The starting design is a 91-residue minibinder that lays two helices along a helical stretch of its target, a BMERB domain-containing protein from Testudinoidea (possibly a single domain of it).

Target sequence: FPELIPLFKIERIREVLVRRESELRYMMDDIQLCKEISRLKKELQKLIALPEKEKSNEEKQREEELVQQIHKLVETRDFLVDDVEFERLR

Starting binder: KKKKKSKKSKDKKKDLKKDDDKNRKKRLKELKKLFKQFKEEFEELLEEIEEIFKELGDGGGDLGVILYFLKIIIILKMAQLEKKIKALLNN

Backbone model:
């Protein structure tokens, strides 16, 4: 069955492509989440540095929003990777 | 005094102390290494496709067309992945 040999090889090649792309996508997704978490943490750090009585209502609201956003992203990342250092944020 | 007054503020500061940038740099190095490995593997797949095409000779027909498009798909995926990795390096 000479015609079947090329089809089998083609299917194997497709399977390798799908698997390898999935592995890279998983790692790229993790790195993208880490970048977003780091960005939000830096913004939160600036707001925390303000004295509490000098914060506007908008700044207080933004601070709370950032805490919730970071929590959601950390949970999403924990779903993708097993990272013990983020367990306390859950 | 002003420190330790708010448990919420202390918890926020503790979250910020996590070494996320160091972890991100480590994961980016791993991504680069993994992509280099896959790039070499994709090049091997292109060579294998060429060998299959040669084995078909002038009798390739529809399988020759399939092999041609599979080769293009591999080349485009490599380019797409490299572009995404470069974007992650730059933000």
């Amino acid at each position: 069955f000479p015609e079947l040999i090329p089809l089998f090889k083609i299917e194997r090649i497709r399977e390798v492509l799908v698997r390898r792309e999935s592995e890279l996508r998983y790692m790229m997704d993790d790195i993208q989440l880490c970048k977003e978490i780091s960005r939000l943490k830096k913004e939160l750090q600036k707001l925390i540095a303000l004295p509490e009585k000098e914060k506007s209502n908008e700044e207080k609201q933004r601070e709370e929003e950032l805490v919730q956003q970071i929590h959601k992203l950390v949970e999403t990342r924990d779903f993708l990777v097993d990272d013990v250092e983020f367990e306390r944020l859950r | 005094k002003k420190k330790k007054k708010s448990k919420k503020s202390k918890d926020k500061k503790k979250d910020l102390k996590k070494d996320d940038d160091k972890n991100r740099k480590k994961r980016l190095k791993e991504l680069k290494k993994l992509f280099k490995q896959f790039k070499e593997e994709f090049e091997e797949l292109l060579e294998e496709i060429e060998e299959i095409f040669k084995e078909l000779g002038d009798g390739g027909g529809d399988l020759g067309v399939i092999l041609y498009f599979l080769k293009i798909i591999i080349i485009l995926k490599m380019a797409q992945l490299e572009k995404k990795i470069k974007a992650l390096l730059n933000n």

The binder's second and third helices cover a hydrophobic stripe running from target L7 to I31, with salt bridges along its edges. The binder's lysine-rich first helix and the loop after it reach toward target K41 and V67. Every structure here is computed, and every verdict on binding comes from a prediction about the interface, not a measurement. Each candidate is built on the best design so far, the incumbent, and compared with it. Residues belong to the binder unless marked as the target's.

## Candidate 1: position 24

Carrying R to M at position 24, the binder is predicted to bind better than the incumbent. At the start of the second helix, methionine rests against target C34 and K35 just as arginine did, while D21 loses a hydrogen bond to target S38. The likely benefit is keeping a long, flexible side chain without putting a positive charge beside a target lysine. M24 is carried forward.

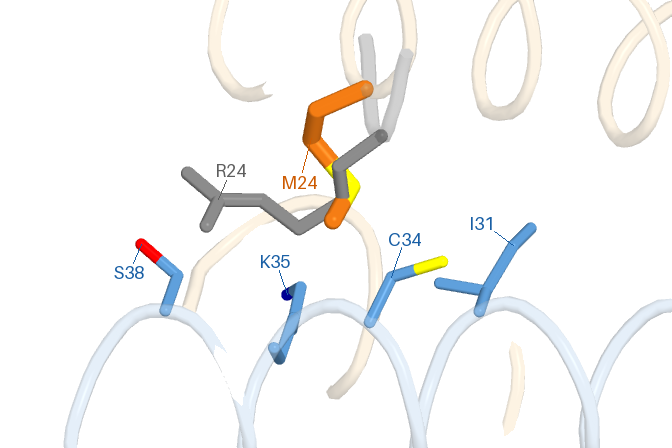
R to M at position 24 near target I31, C34, K35 and S38, with the old side chain gray, the new one orange and target residues blue. In every panel, a dashed line is a polar contact in that particular model; a bond that most other predictions lack is treated as absent in the text.

## Candidate 2: position 38

Taken alone, the variant with F to Y at position 38 may well bind more tightly than the incumbent, by prediction. The ring, midway along the second helix, stays against target R20 and L24, and now also meets and hydrogen bonds to target E23. F42 and I49 pick up target R20 and I13, respectively. A side chain with a polar tip plausibly suits this charged border better than bare phenylalanine. Y38 is kept.

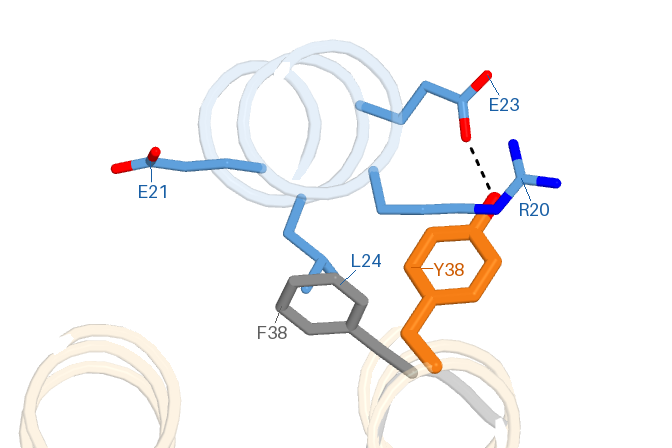
F to Y at position 38, with target R20, E21, E23 and L24.

## Candidate 3: position 45

For the binder carrying L to M at position 45, the predicted association is on par with the incumbent's. Leucine, on the second helix, covers target I13 and V16, and methionine extends that to target L17. Either hydrophobic side chain seems adequate, and L45 stays.

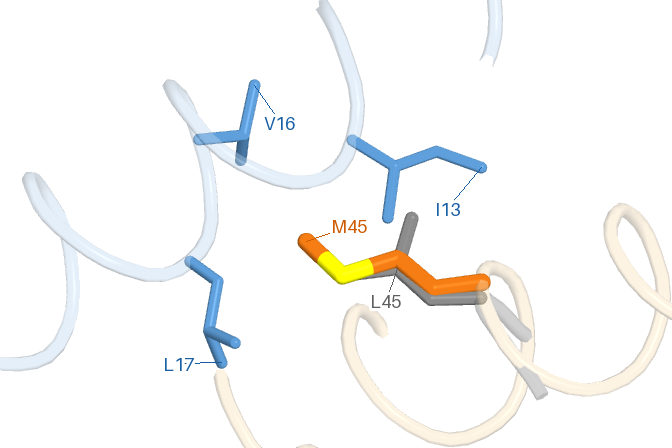
L to M at position 45, with target I13, V16 and L17.

## Candidate 4: position 28

With L to I at position 28, the binder likely ranks alongside the incumbent in predicted binding. Both isomers touch target I31 from the second helix, so the branching appears to matter little, although L81 slips off target E21. The substitution is not adopted.

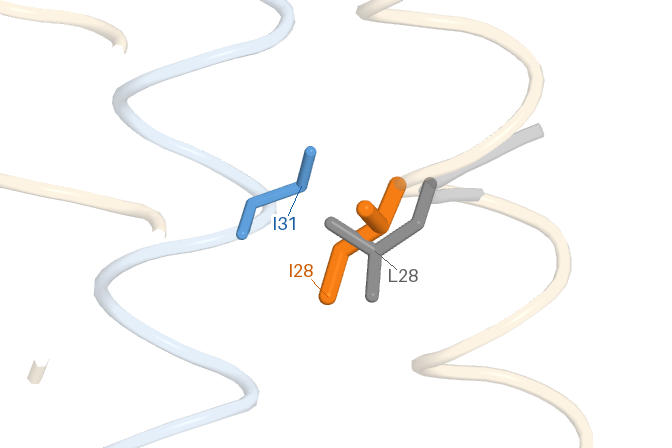
L to I at position 28, with target I31.

## Candidate 5: position 16

Carrying L to Q at position 16, the binder is expected to bind like the incumbent. The loop leucine leans on target K41, whereas glutamine finds no lasting partner. That contact is apparently worth little, and the incumbent stands.

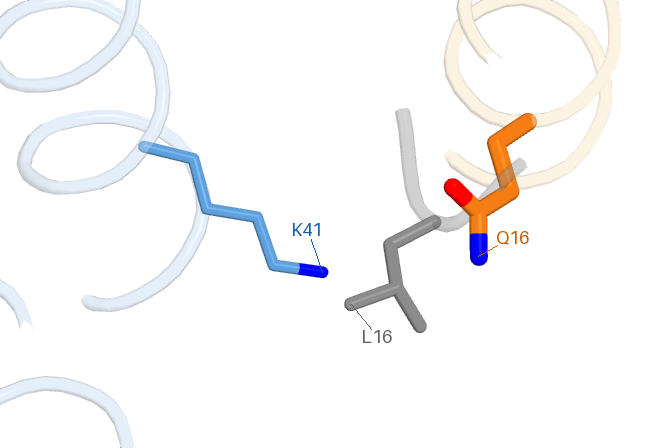
L to Q at position 16, with target K41.

## Candidate 6: positions 14, 63 and 85

The variant combining K to I at position 14, L to I at position 63 and I to F at position 85 is predicted to bind more tightly than the incumbent. In the loop, K14 had no stable partner, but isoleucine settles against target K41, V67, I70 and H71. On the third helix, I63 adds target P6 to its contact with target L7, while F85 only grazes target M28, which isoleucine rested against. Elsewhere, D21 regains target S38 and K84 forms a salt bridge with target D29.

The new hydrophobic foothold at position 14 is an attractive explanation, but the three substitutions are not separated. All are carried forward.

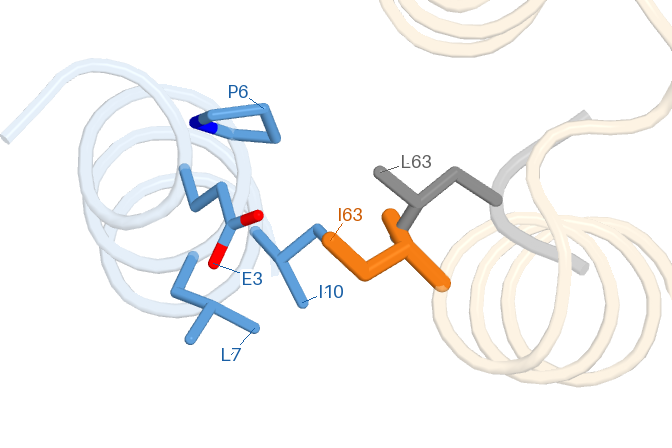
L to I at position 63, with target E3, P6, L7 and I10.

## Candidate 7: positions 21, 31 and 88

For the binder carrying D to L at position 21, L to H at position 31 and L to I at position 88, the predicted association is strongly disfavored relative to the incumbent's. In the loop, L21 gives up aspartate's hydrogen bond to target S38 and salt bridge to target K42. On the second helix, H31 loses target M28 and hydrogen bonds to target D30. On the third, I88 loses its packing against target Q32 and K35, though its backbone bond to the latter survives.

These losses cluster at one end of the stripe and may compound each other, but the blame cannot be divided here. None is kept.

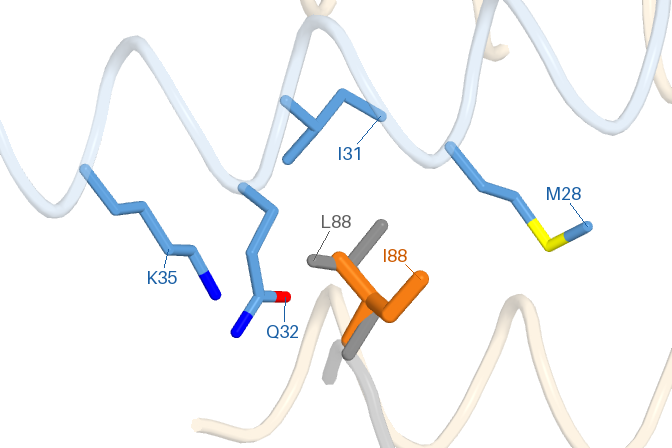
L to I at position 88, with target M28, I31, Q32 and K35.

## Candidate 8: position 74

With I to V at position 74, the binder likely ranks level with the incumbent in the predictions. Valine still reaches target L17 from the third helix, and K77 closes in on the same residue, perhaps compensating for the missing carbon. I74 remains.

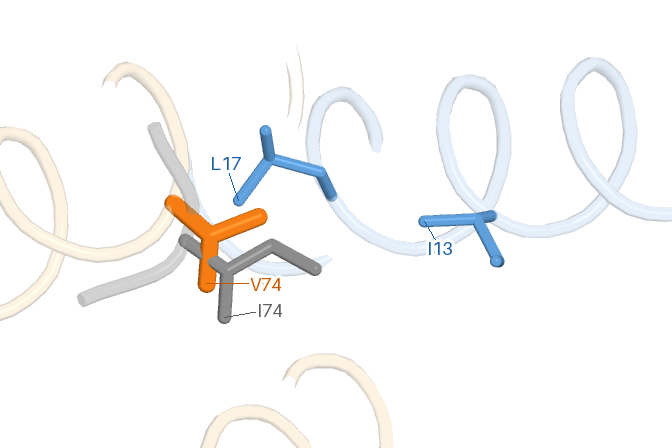
I to V at position 74, with target I13 and L17.

## Candidate 9: position 31

Carrying only L to H at position 31, the binder is predicted to bind worse than the incumbent. Leucine nestles among target M27, M28 and I31. Histidine again trades target M28 for a hydrogen bond to target D30, and nearby R27 and L34 lose target I31 and L24, respectively. I infer that this patch needs a well-fitted hydrophobic side chain, and that a hydrogen bond is poor compensation. The drop is smaller than in candidate 7, suggesting that the other substitutions there added to the cost. L31 stays.

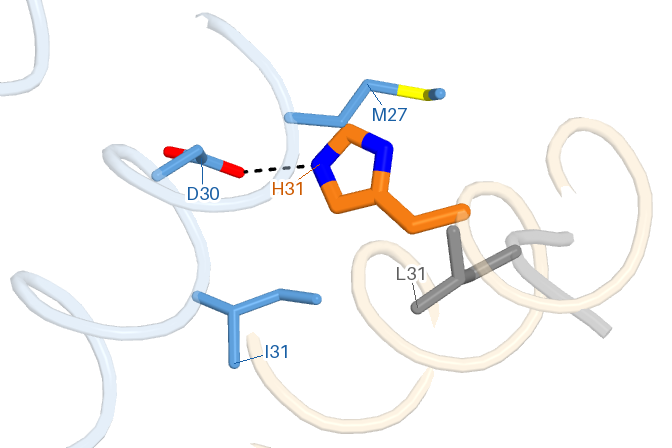
L to H at position 31, with target M27, D30 and I31, and the old binder overlaid on the new pose.

## Candidate 10: positions 14, 31, 65 and 81

The variant with I to E at position 14, L to H at position 31, V to E at position 65 and L to I at position 81 may well bind less tightly than the incumbent, according to the model. The binder shifts on the target. E14 abandons the patch around target V67 and I70, and H31 again misses target M28. On the third helix, I81 keeps target L24 but loses target E21 and R25, while position 65 stays out of contact.

Since H31 is unfavorable by itself, this says little about the other three. All are dropped.

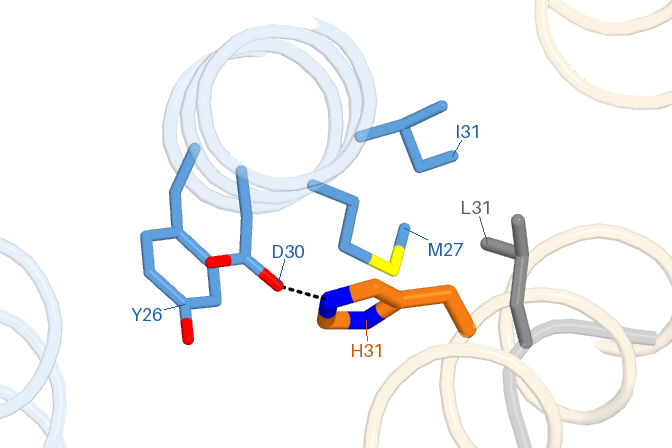
L to H at position 31, with target Y26, M27, D30 and I31, and the old binder superimposed on the new pose.

## Candidate 11: position 26

For the binder carrying K to Q at position 26, the computed association matches the incumbent's. Neither side chain engages the target from this spot on the second helix, so removing the charge presumably matters little. K26 is retained.

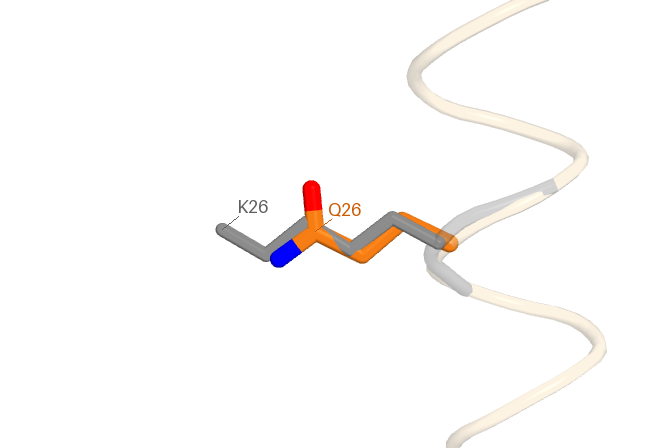
K to Q at position 26, with no target residue near enough to draw.

## Candidate 12: position 23

With N to A at position 23, the binder is expected to rank alongside the incumbent. The loop asparagine only brushes target R77, so alanine has little to lose by falling out of contact. The incumbent is unchanged.

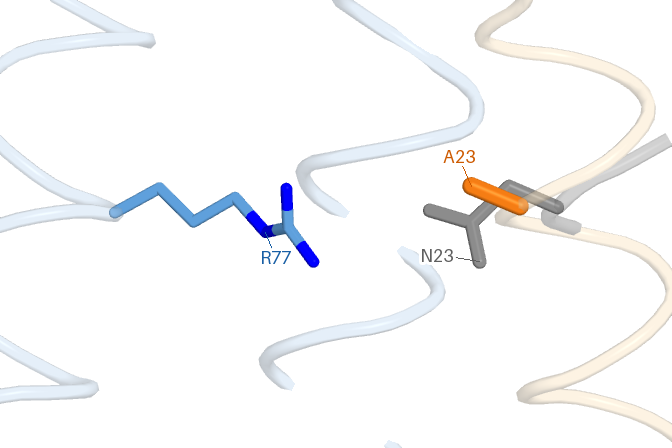
N to A at position 23, with target R77.

## Candidate 13: positions 11, 23 and 45

Carrying D to L at position 11, N to H at position 23 and L to M at position 45, the binder is predicted to bind much like the incumbent. On the first helix, L11 exchanges a glancing contact with target H71 for a firmer one with target I48. H23 skims target C34 and R77, and M45 again reaches target L17. Meanwhile I49 loses target I13 and I63 loses target P6, so gains and losses may cancel. None is adopted.

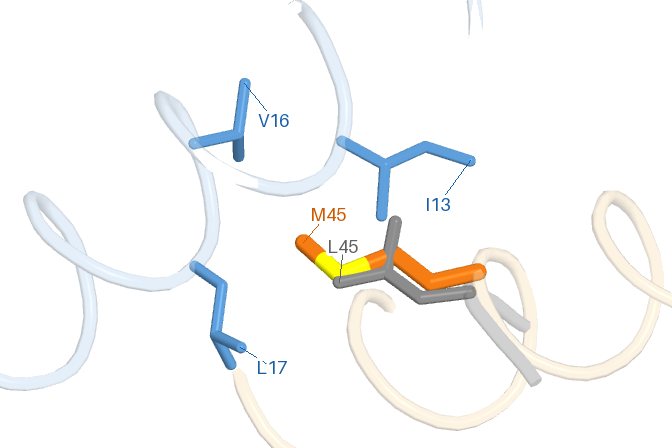
L to M at position 45, with target I13, V16 and L17.

## Candidate 14: position 38

Taken alone, the variant with Y to E at position 38 may well bind as tightly as the incumbent, on the computed evidence. Glutamate keeps target R20, but loses target L24 and the hydrogen bond to target E23, whose negative charge it now sits near. The contacts do not explain the tie, though attraction to the target arginine might compensate. Tyrosine's hydrogen bond looks dispensable, and what these two side chains share over phenylalanine is polarity. Y38 stays.

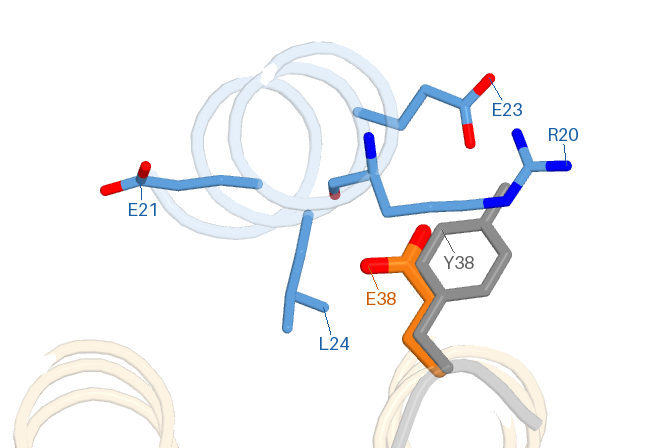
Y to E at position 38, with target R20, E21, E23 and L24.

## Candidate 15: positions 31, 74 and 88

For the binder carrying L to A at position 31, I to L at position 74 and L to I at position 88, the modelled association is heavily disfavored relative to the incumbent's. Alanine makes only faint contact with the patch leucine filled, L74 lets go of target L17, and I88 again loses its packing against target K35. Y38 also loses its hydrogen bond.

Both large drops so far pair a change at position 31 with I88. That casts suspicion on the combination without isolating I88. All three are discarded.

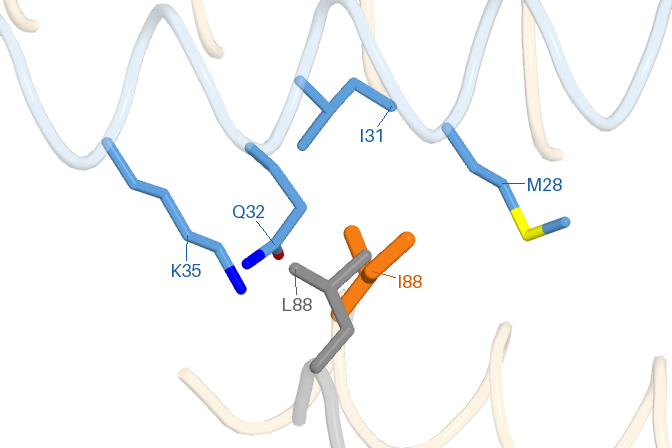
L to I at position 88, with target M28, I31, Q32 and K35.

## Candidate 16: positions 12, 21, 28 and 39

With K to D at position 12, D to L at position 21, L to I at position 28 and K to M at position 39, the binder likely ranks above the incumbent in predicted binding. On the first helix, D12 loses the backbone hydrogen bond that K12 made to target H71. L21 replaces aspartate's polar links with packing against target K35 and S38. I28 lightly touches target I31 and K35, and M39, on the second helix, brushes target L24 where lysine made no contact. D20 settles against target I37 and K41, while M24 leaves target C34 and K35.

Repacking of the loop may help, as may shedding positive charge from a lysine-rich binder, but no single substitution can be credited. L21 also appeared in candidate 7, so its value may depend on its neighbors. All four are carried forward.

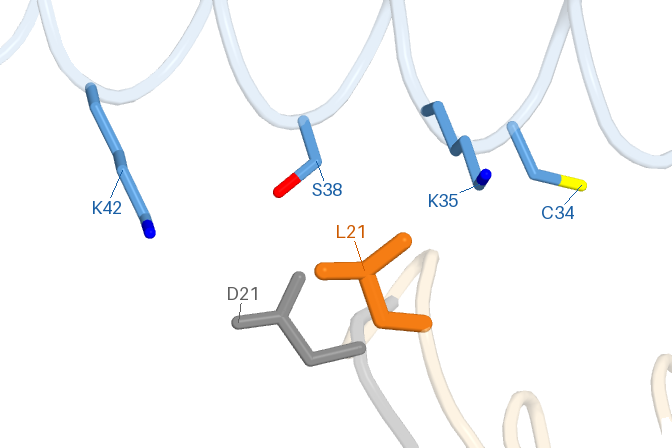
D to L at position 21, with target C34, K35, S38 and K42.

## Candidate 17: positions 3, 20 and 84

Carrying K to N at position 3, D to G at position 20 and K to E at position 84, the binder is predicted to bind worse than the incumbent. Position 3 is out of contact either way. G20 forfeits packing against target I37, S38 and K41 and the salt bridge to that lysine, and neighboring L21 loses its hold too. E84, on the third helix, turns a repulsion from target R25 into a salt bridge, but gives up target M28 and the bridge to target D29.

A loosened loop is a plausible cause, though the charge reversal could contribute. None is kept.

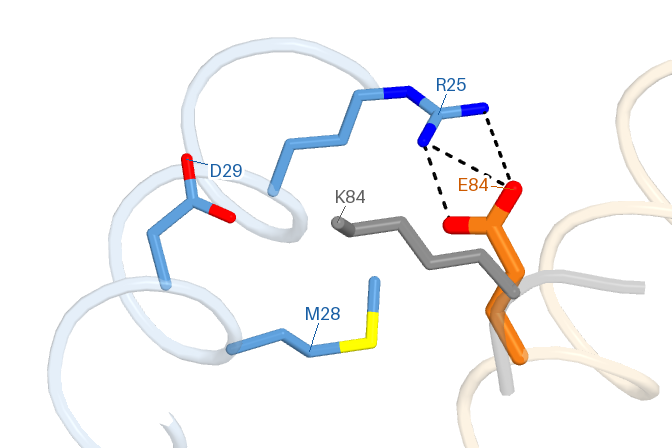
K to E at position 84, with target R25, M28 and D29.

## Candidate 18: position 35

On its own, F to Y at position 35 may well leave predicted binding as tight as the incumbent's. Either ring lies against target L24 from the second helix, and the added hydroxyl finds no target partner. F35 remains.

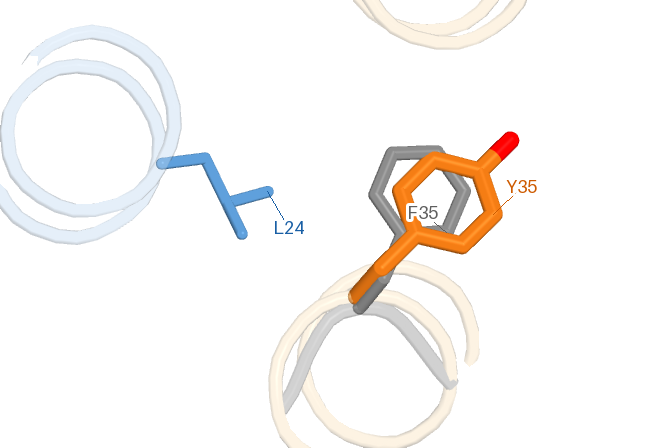
F to Y at position 35, with target L24.

## What this target wants

The best design overall is candidate 16. It has a confidently modelled interface and is predicted to bind far better than the start. It carries D12, I14, L21, M24, I28, Y38, M39, I63 and F85.

Final binder: KKKKKSKKSKDDKIDLKKDDLKNMKKRIKELKKLFKQYMEEFEELLEEIEEIFKELGDGGGDIGVILYFLKIIIILKMAQLEKKFKALLNN

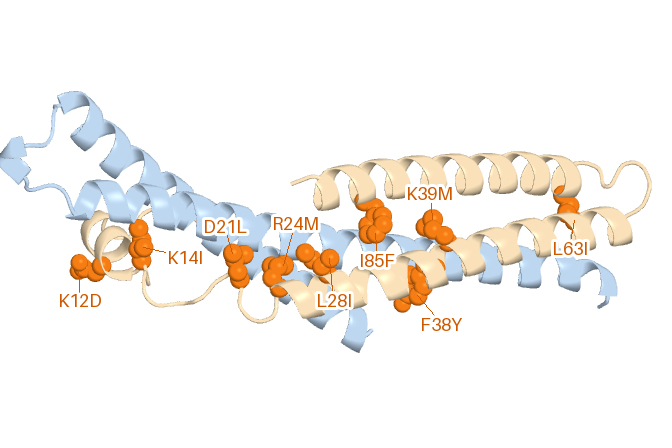
The whole final complex, with the target pale blue, the binder pale orange and side chains that differ from the start as orange spheres.

The predictions favor continuous hydrophobic cover of the target's stripe. L31 and L88 enclose target M28 and I31, F35 and L81 meet target L24, and F42, L45, I49, L70 and I74 line target I13 and L17. I63, I66 and L67 cover target L7 and I10, although many of these positions are never varied. Leucine at 31 has the clearest support, while conservative swaps at 28, 35, 45 and 74 can be neutral.

At the edges, the predictions favor methionine over arginine at 24 and a polar side chain, tyrosine or glutamate, at 38. The untested salt bridges from E41, E48, E55 and K77 to target R20, R12, K9 and E21, respectively, persist in the final model. In the loop, the favored design has hydrophobic I14 against target V67 and I70, L21 against target K35, and acidic D20 beside target K41, though the evidence for each comes from grouped substitutions.

The predictions argue against histidine at 31 and, most strongly, against combinations that disturb L31 and L88 together. More tentatively, they disfavor stripping the side chain from position 20. The substitutions tried at 16, 23 and 26 offer no predicted gain.